Q: The target is a hemerythrin domain-containing protein from Streptomyces.

Target sequence: MRLRGHWAGEEAGLFRVMAENEEYAGYVSALVAEHRELDAFLAALDLDDPAQRTAFVRAVDELHEHIAKEEDGLFPASLTELTGDQWDLAMSAWSTVHGRPVAPAGTTDAGA

Starting binder: SFSREEASREIILILAEALRKVSLAQIPKVQALIRRAERLAEGPDPDSLTPEVEEILDELEEIEKEAQ

Structure prediction before any mutation:
């Protein structure tokens, strides 16, 4: 699943490095908790149940808001907070989770 | 018979499967389709839901072309 792989890469890399800064540790912890909640909900989903179809619609809304927290909050903060060495560590961990060496420019979903 | 609710159910099942495969950038587009599919279940059953269903499926096809 692309979501689960994306979350694993974030948690091993960018989230881990940003969480070392006490100012962002709580923010990162909340994002990780949302990963767990969304993952558990999606894994247990039974769309033959009308109530669960309604809950699925709400979960997708929450996923959209979660992505906005990453794109509008944590990622911009990382551009100002991380050193080049920290950024390299985060990108290396991302690549390791996805089973890739440092990839040539042709690897697409690295676009942030 | 109860085509609104059945159409909504079937479209949501299709969209849930698509959601497993799309990129993060495409999630807002799939979200919008899911909301439209939920609204298919509202109101009395019409003689045909075909235009509404076709619009949703056409948009999903475009999203999937972008995805891979």
């Amino acid at each position: 699943m692309r979501l689960r792989g994306h979350w694993a890469g974030e948690e091993a890399g960018l989230f881990r490095v940003m969480a070392e800064n006490e100012e962002y540790a709580g923010y990162v912890s909340a994002l990780v908790a949302e990963h767990r909640e969304l993952d558990a909900f999606l894994a247990a989903l039974d769309l033959d149940d009308p109530a669960q179809r309604t809950a699925f619609v709400r979960a997708v809304d929450e996923l959209h808001e979660h992505i906005a927290k990453e794109e509008d909050g944590l990622f911009p903060a990382s551009l100002t907070e991380l050193t080049g060495d920290q950024w390299d560590l985060a990108m290396s961990a991302w690549s390791t989770v996805h089973g890739r060496p440092v990839a040539p420019a042709g690897t697409t979903d690295a676009g942030a | 018979s109860f085509s609104r609710e059945e159409a909504s159910r079937e479209i949501i099942l299709i969209l849930a499967e698509a959601l497993r495969k799309v990129s993060l950038a495409q999630i807002p587009k799939v979200q919008a389709l899911i909301r439209r599919a939920e609204r298919l279940a509202e109101g009395p059953d019409p003689d045909s839901l075909t235009p509404e269903v076709e619009e949703i499926l056409d948009e999903l096809e475009e999203i999937e072309k972008e995805a891979q």

A: Every structure and binding outcome here is computed, not measured.

Q: Binder R20, in helix 1, only grazes target M1 and R2. Does R20I increase binding, decrease it or leave it unchanged?

A: Predicted binding decreases, so the starting design remains the template, the best design so far. The variant has no reliable docked arrangement. Such light contacts explain little, though this site may prefer a long, positive side chain.

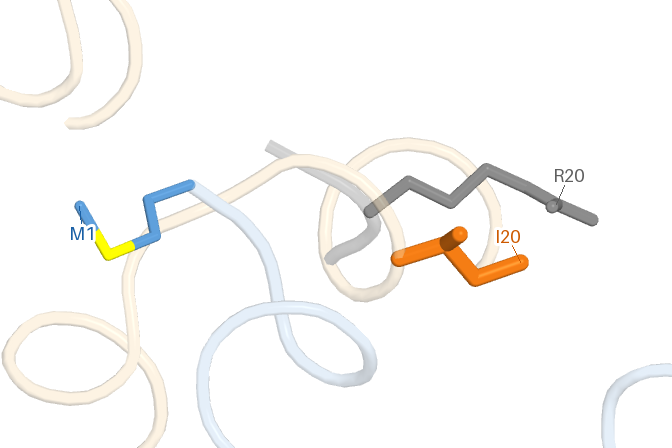
R20I near target M1, with the old side chain gray, the new one orange and target residues blue. Throughout, dashed lines are the polar contacts of just the one model drawn; some don't hold up in repeat predictions, and the text doesn't count them.

Q: Binder A16, also in helix 1, rests against target F56. I'm curious whether A16S holds the target more firmly than the template does.

A: No, less firmly in the prediction, and its placement is uncertain. Serine probably brings a hydroxyl into a greasy spot with no hydrogen-bond partner.

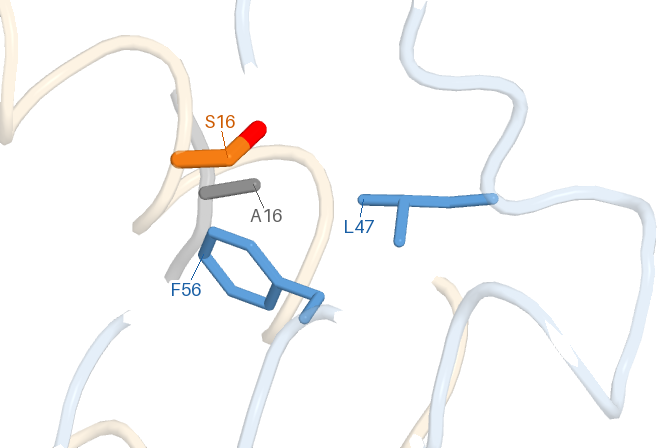
A16S with target L47 and F56.

Q: Binder R9, in helix 1, forms a salt bridge with target D48 and lies against the like-charged R53. Can I order R9E without losing binding?

A: No, predicted binding drops, and no dependable pose emerges. Glutamate might suit R53, but it presumably trades attraction to D48 for repulsion.

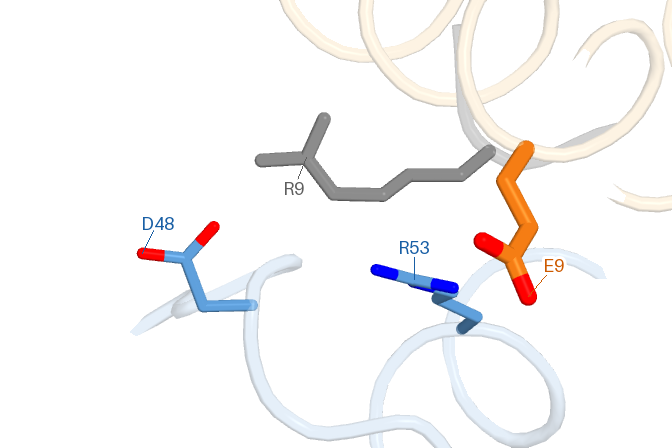
R9E with target D48 and R53.

Q: How would you classify R9Q, which puts a neutral residue at that same site by target D48 and R53?

A: Predicted binding decreases, again without a trustworthy pose. Both replacements give up the salt bridge, suggesting it is worth more than relief from repulsion by R53.

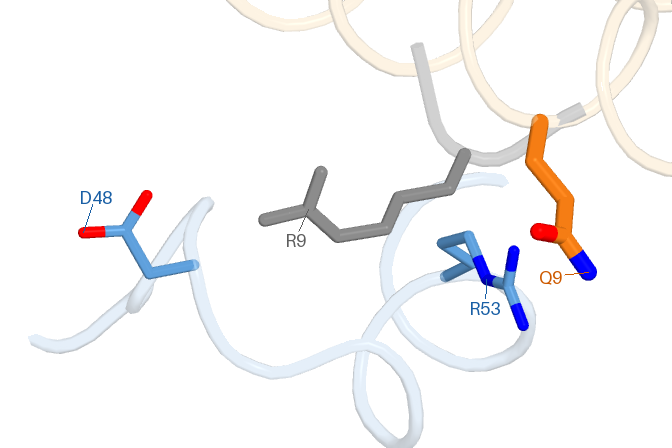
R9Q with target D48 and R53.

Q: Binder I12, in helix 1, sits against target R53 and F56. Does I12N give a firmer hold?

A: No, a far weaker one is predicted, with no convincing placement. Polar asparagine is probably a poor substitute for hydrocarbon against the F56 ring.

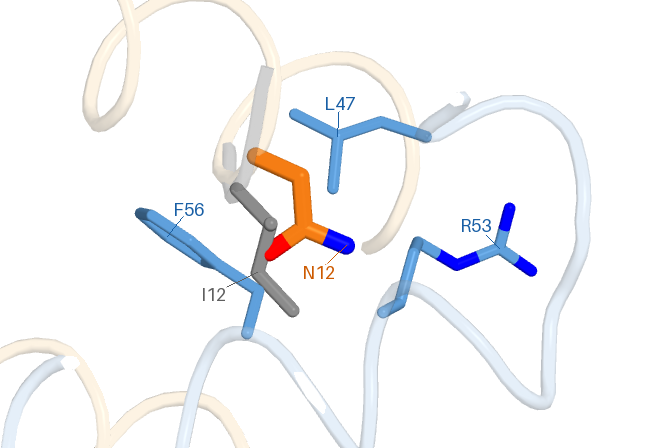
I12N laid onto the earlier design's pose, with target L47, R53 and F56.

Q: Binder K21, in helix 1, just brushes target R2. Can I order K21E without worry?

A: Yes, predicted binding improves, and this becomes the template. E21 makes a hydrogen bond with R2 involving the backbone. Removing a positive charge near that arginine may also help.

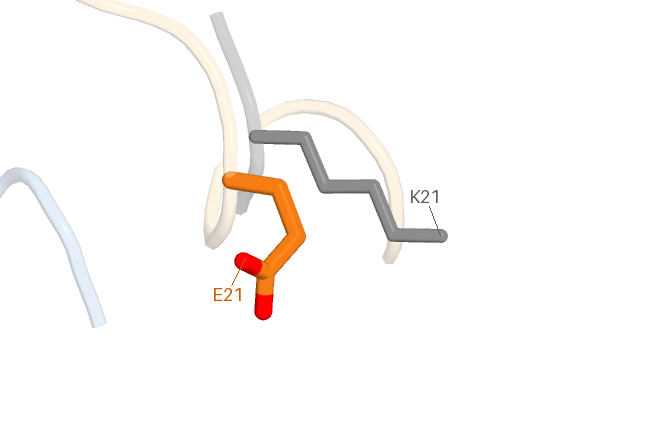
K21E, with no target residue close enough to be drawn.

Q: Binder L19, in helix 1, leans on target F56. What is the effect of L19A?

A: Predicted binding decreases sharply, and the binder finds no reliable position. Alanine is likely too short to cover this hydrophobic surface.

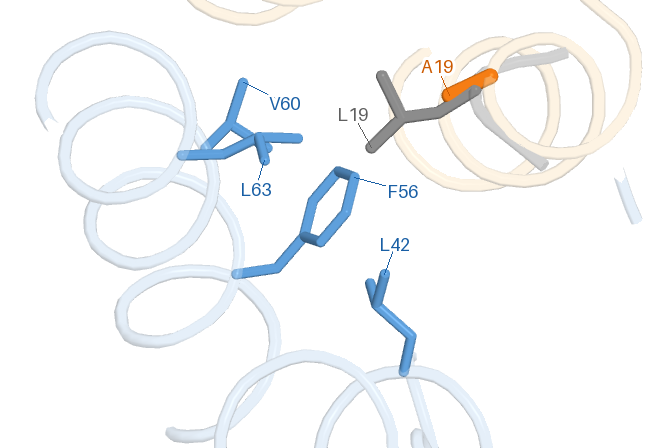
L19A laid onto the earlier design's pose, with target L42, F56, V60 and L63.

Q: Binder A67, in helix 3, has no consistent contact with the target. I wonder whether A67S binds more firmly.

A: No, far less firmly by prediction, with the pose left in doubt. The contacts don't explain this result.

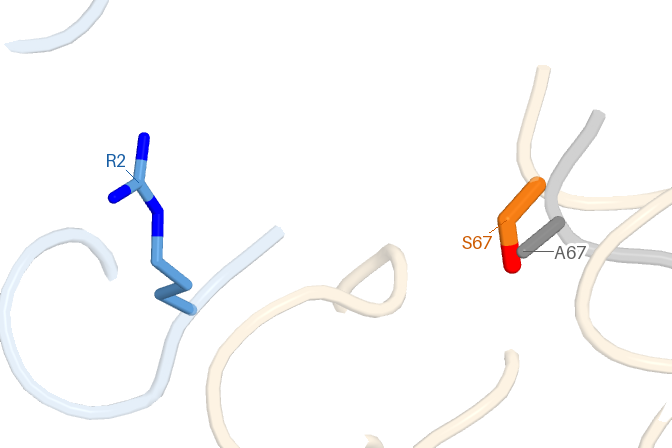
A67S with target R2.

Q: In the current template, binder I12 touches target F56. Is I12T safe to order?

A: No, binding is expected to drop, and the docking is uncertain. Threonine keeps isoleucine's branching but is smaller and more polar, so it probably covers F56 less well.

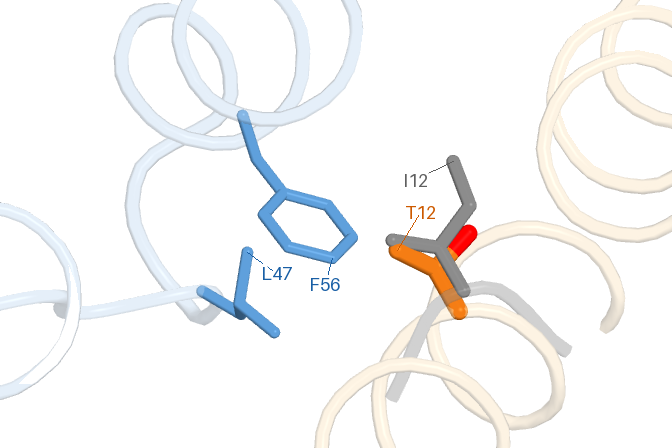
I12T with target L47 and F56.

Q: Binder L24, in helix 2, lies against target H6 and I67. How would you classify L24Y?

A: Predicted binding increases, and the change joins K21E in the template. Y24 keeps both contacts, adds target L3, W7 and E70, and hydrogen-bonds to W7 and E70. The ring seems to fill more space between the target's helices while its hydroxyl finds polar partners.

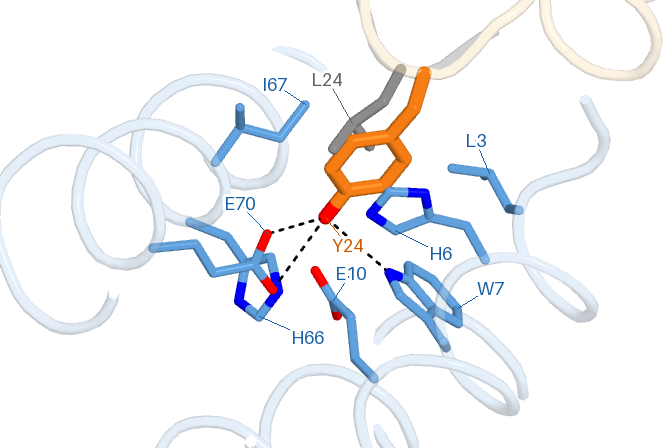
L24Y with target L3, H6, W7, E10, H66, I67 and E70.

Q: Binder I12 still rests on target F56. With Y24 present, does I12N hold the target more firmly than the template?

A: No, far less firmly in the model. N12 only skims F56, and the tyrosine apparently cannot make up for that lost hydrophobic packing.

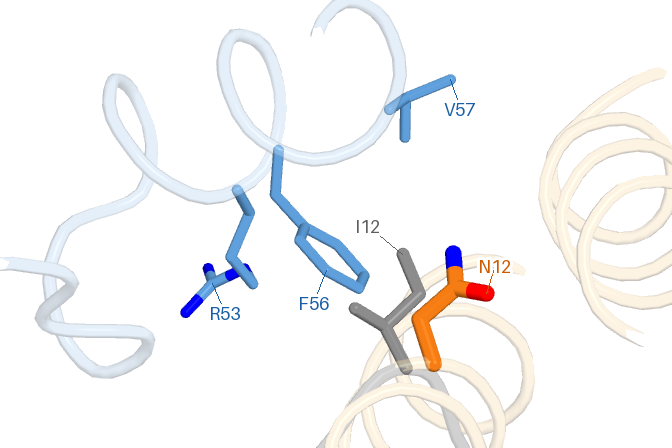
I12N with target R53, F56 and V57.

Q: Can I order I12F, replacing that same isoleucine against target F56, without losing binding?

A: Yes, predicted binding improves greatly, making this the template. F12 nestles against target L47, R53, F56 and V57, probably filling a hollow that isoleucine only partly occupies.

Elsewhere, binder E5 gains a salt bridge with target R53, binder L19 reaches target L63, and binder R20 hydrogen-bonds to the backbone of target L42. Binder R9 also loses its close like-charge approach to R53, so the whole interface may be better seated.

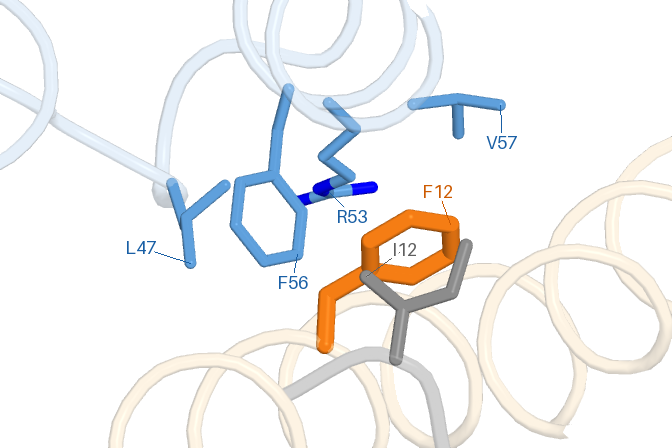
I12F with target L47, R53, F56 and V57.

Q: Binder E21 has that backbone hydrogen bond with target R2. Does E21S increase or decrease binding, or neither?

A: Predicted binding is essentially unchanged, and the template keeps E21. S21 makes only glancing contact with R2, so the bond looks dispensable here. The earlier gain may owe more to removing lysine than to adding glutamate.

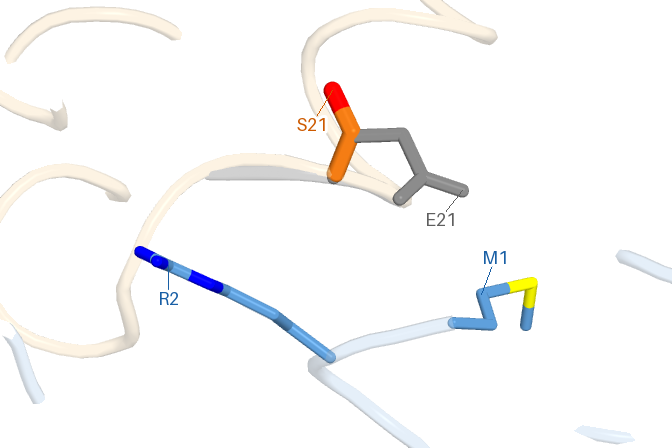
E21S with target M1 and R2.

Q: Binder R20 now lies against target M1, shares a backbone-to-backbone hydrogen bond with R2 and bonds to the backbone of L42. Is the hold firmer with R20K?

A: No, about as firm in the prediction, so R20 stays. K20 keeps the M1 and R2 contacts, loses the L42 bond and adds a backbone-to-backbone bond with target L3. Unlike isoleucine, tried on an earlier template, lysine preserves length and positive charge, which may be enough.

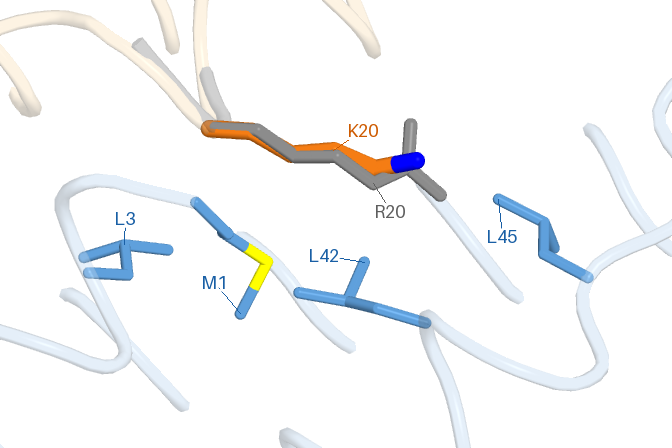
R20K with target M1, L3, L42 and L45.

Q: Binder S23, in the loop between helices 1 and 2, lightly touches target R2. Can I order S23P?

A: Yes, predicted binding holds steady, though the template keeps serine. The binder docks differently, however, with P23 against target D48. Proline may reshape the loop, and the similar result doesn't show that the original interface survives.

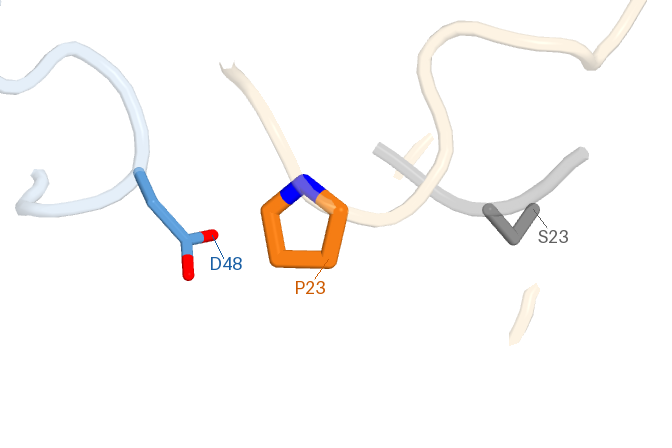
S23P with target D48, the old binder laid onto the new pose.

Q: Binder E38, in helix 2, rests on target V57. How would you classify E38K?

A: Predicted binding is about unchanged, and E38 stays. K38 also rests on V57, while binder R20 gains a backbone-to-backbone bond with target L3. The contact with valine probably uses the side chain's hydrocarbon stem, so charge matters little.

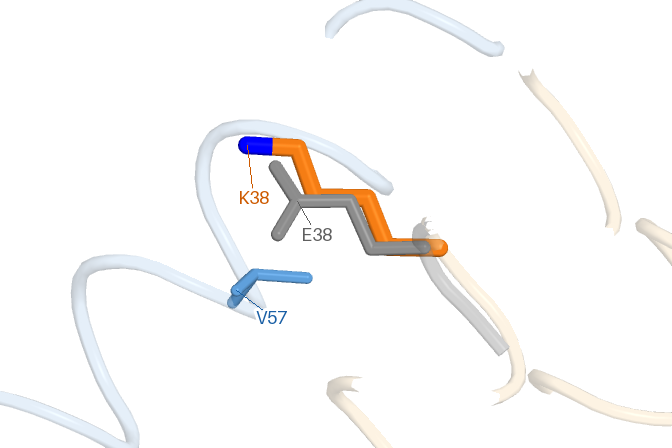
E38K with target V57.

Q: Which design is best overall?

A: The one carrying I12F+K21E+L24Y. Its predicted binding is far better than the starting design's, and its interface is modelled with confidence.

Final binder: SFSREEASREIFLILAEALREVSYAQIPKVQALIRRAERLAEGPDPDSLTPEVEEILDELEEIEKEAQ

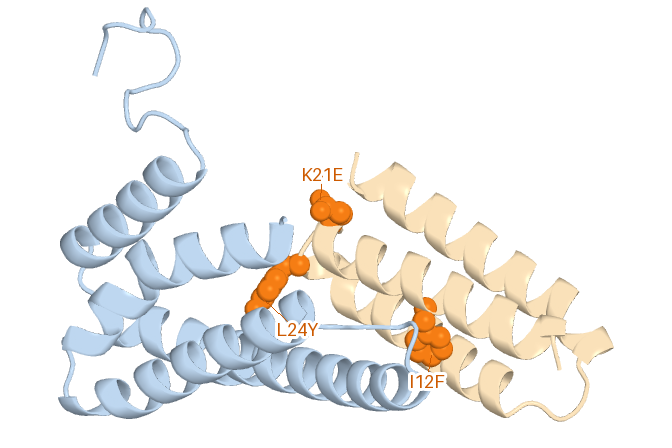
The whole final complex, with the target pale blue, the binder pale orange and side chains that differ from the start as orange spheres.

Q: What does this target want from a binder?

A: The predictions favor hydrophobic cover around target F56: a large aromatic ring at binder position 12, alanine over serine at 16 and leucine over alanine at 19. They also favor tyrosine at 24, which contacts target L3, H6, W7 and I67 and keeps its hydrogen bond to E70 in the final model.

Among the charged positions, they favor arginine at binder 9 for target D48, arginine or lysine at 20, and glutamate or serine at 21. Position 38 accepts either charge.

Other binder residues contribute in the model but are never varied. L13, I27, P28 and I34 extend the packing, Q31 hydrogen-bonds to target D61 and H64, and E5 and R35 form salt bridges with target R53 and D61, respectively.

The predictions argue against polar or shortened side chains facing F56, loss of the positive charge at binder 9, isoleucine at 20 and lysine at 21. They also disfavor serine at binder 67, so a position without steady contacts is not necessarily free to change.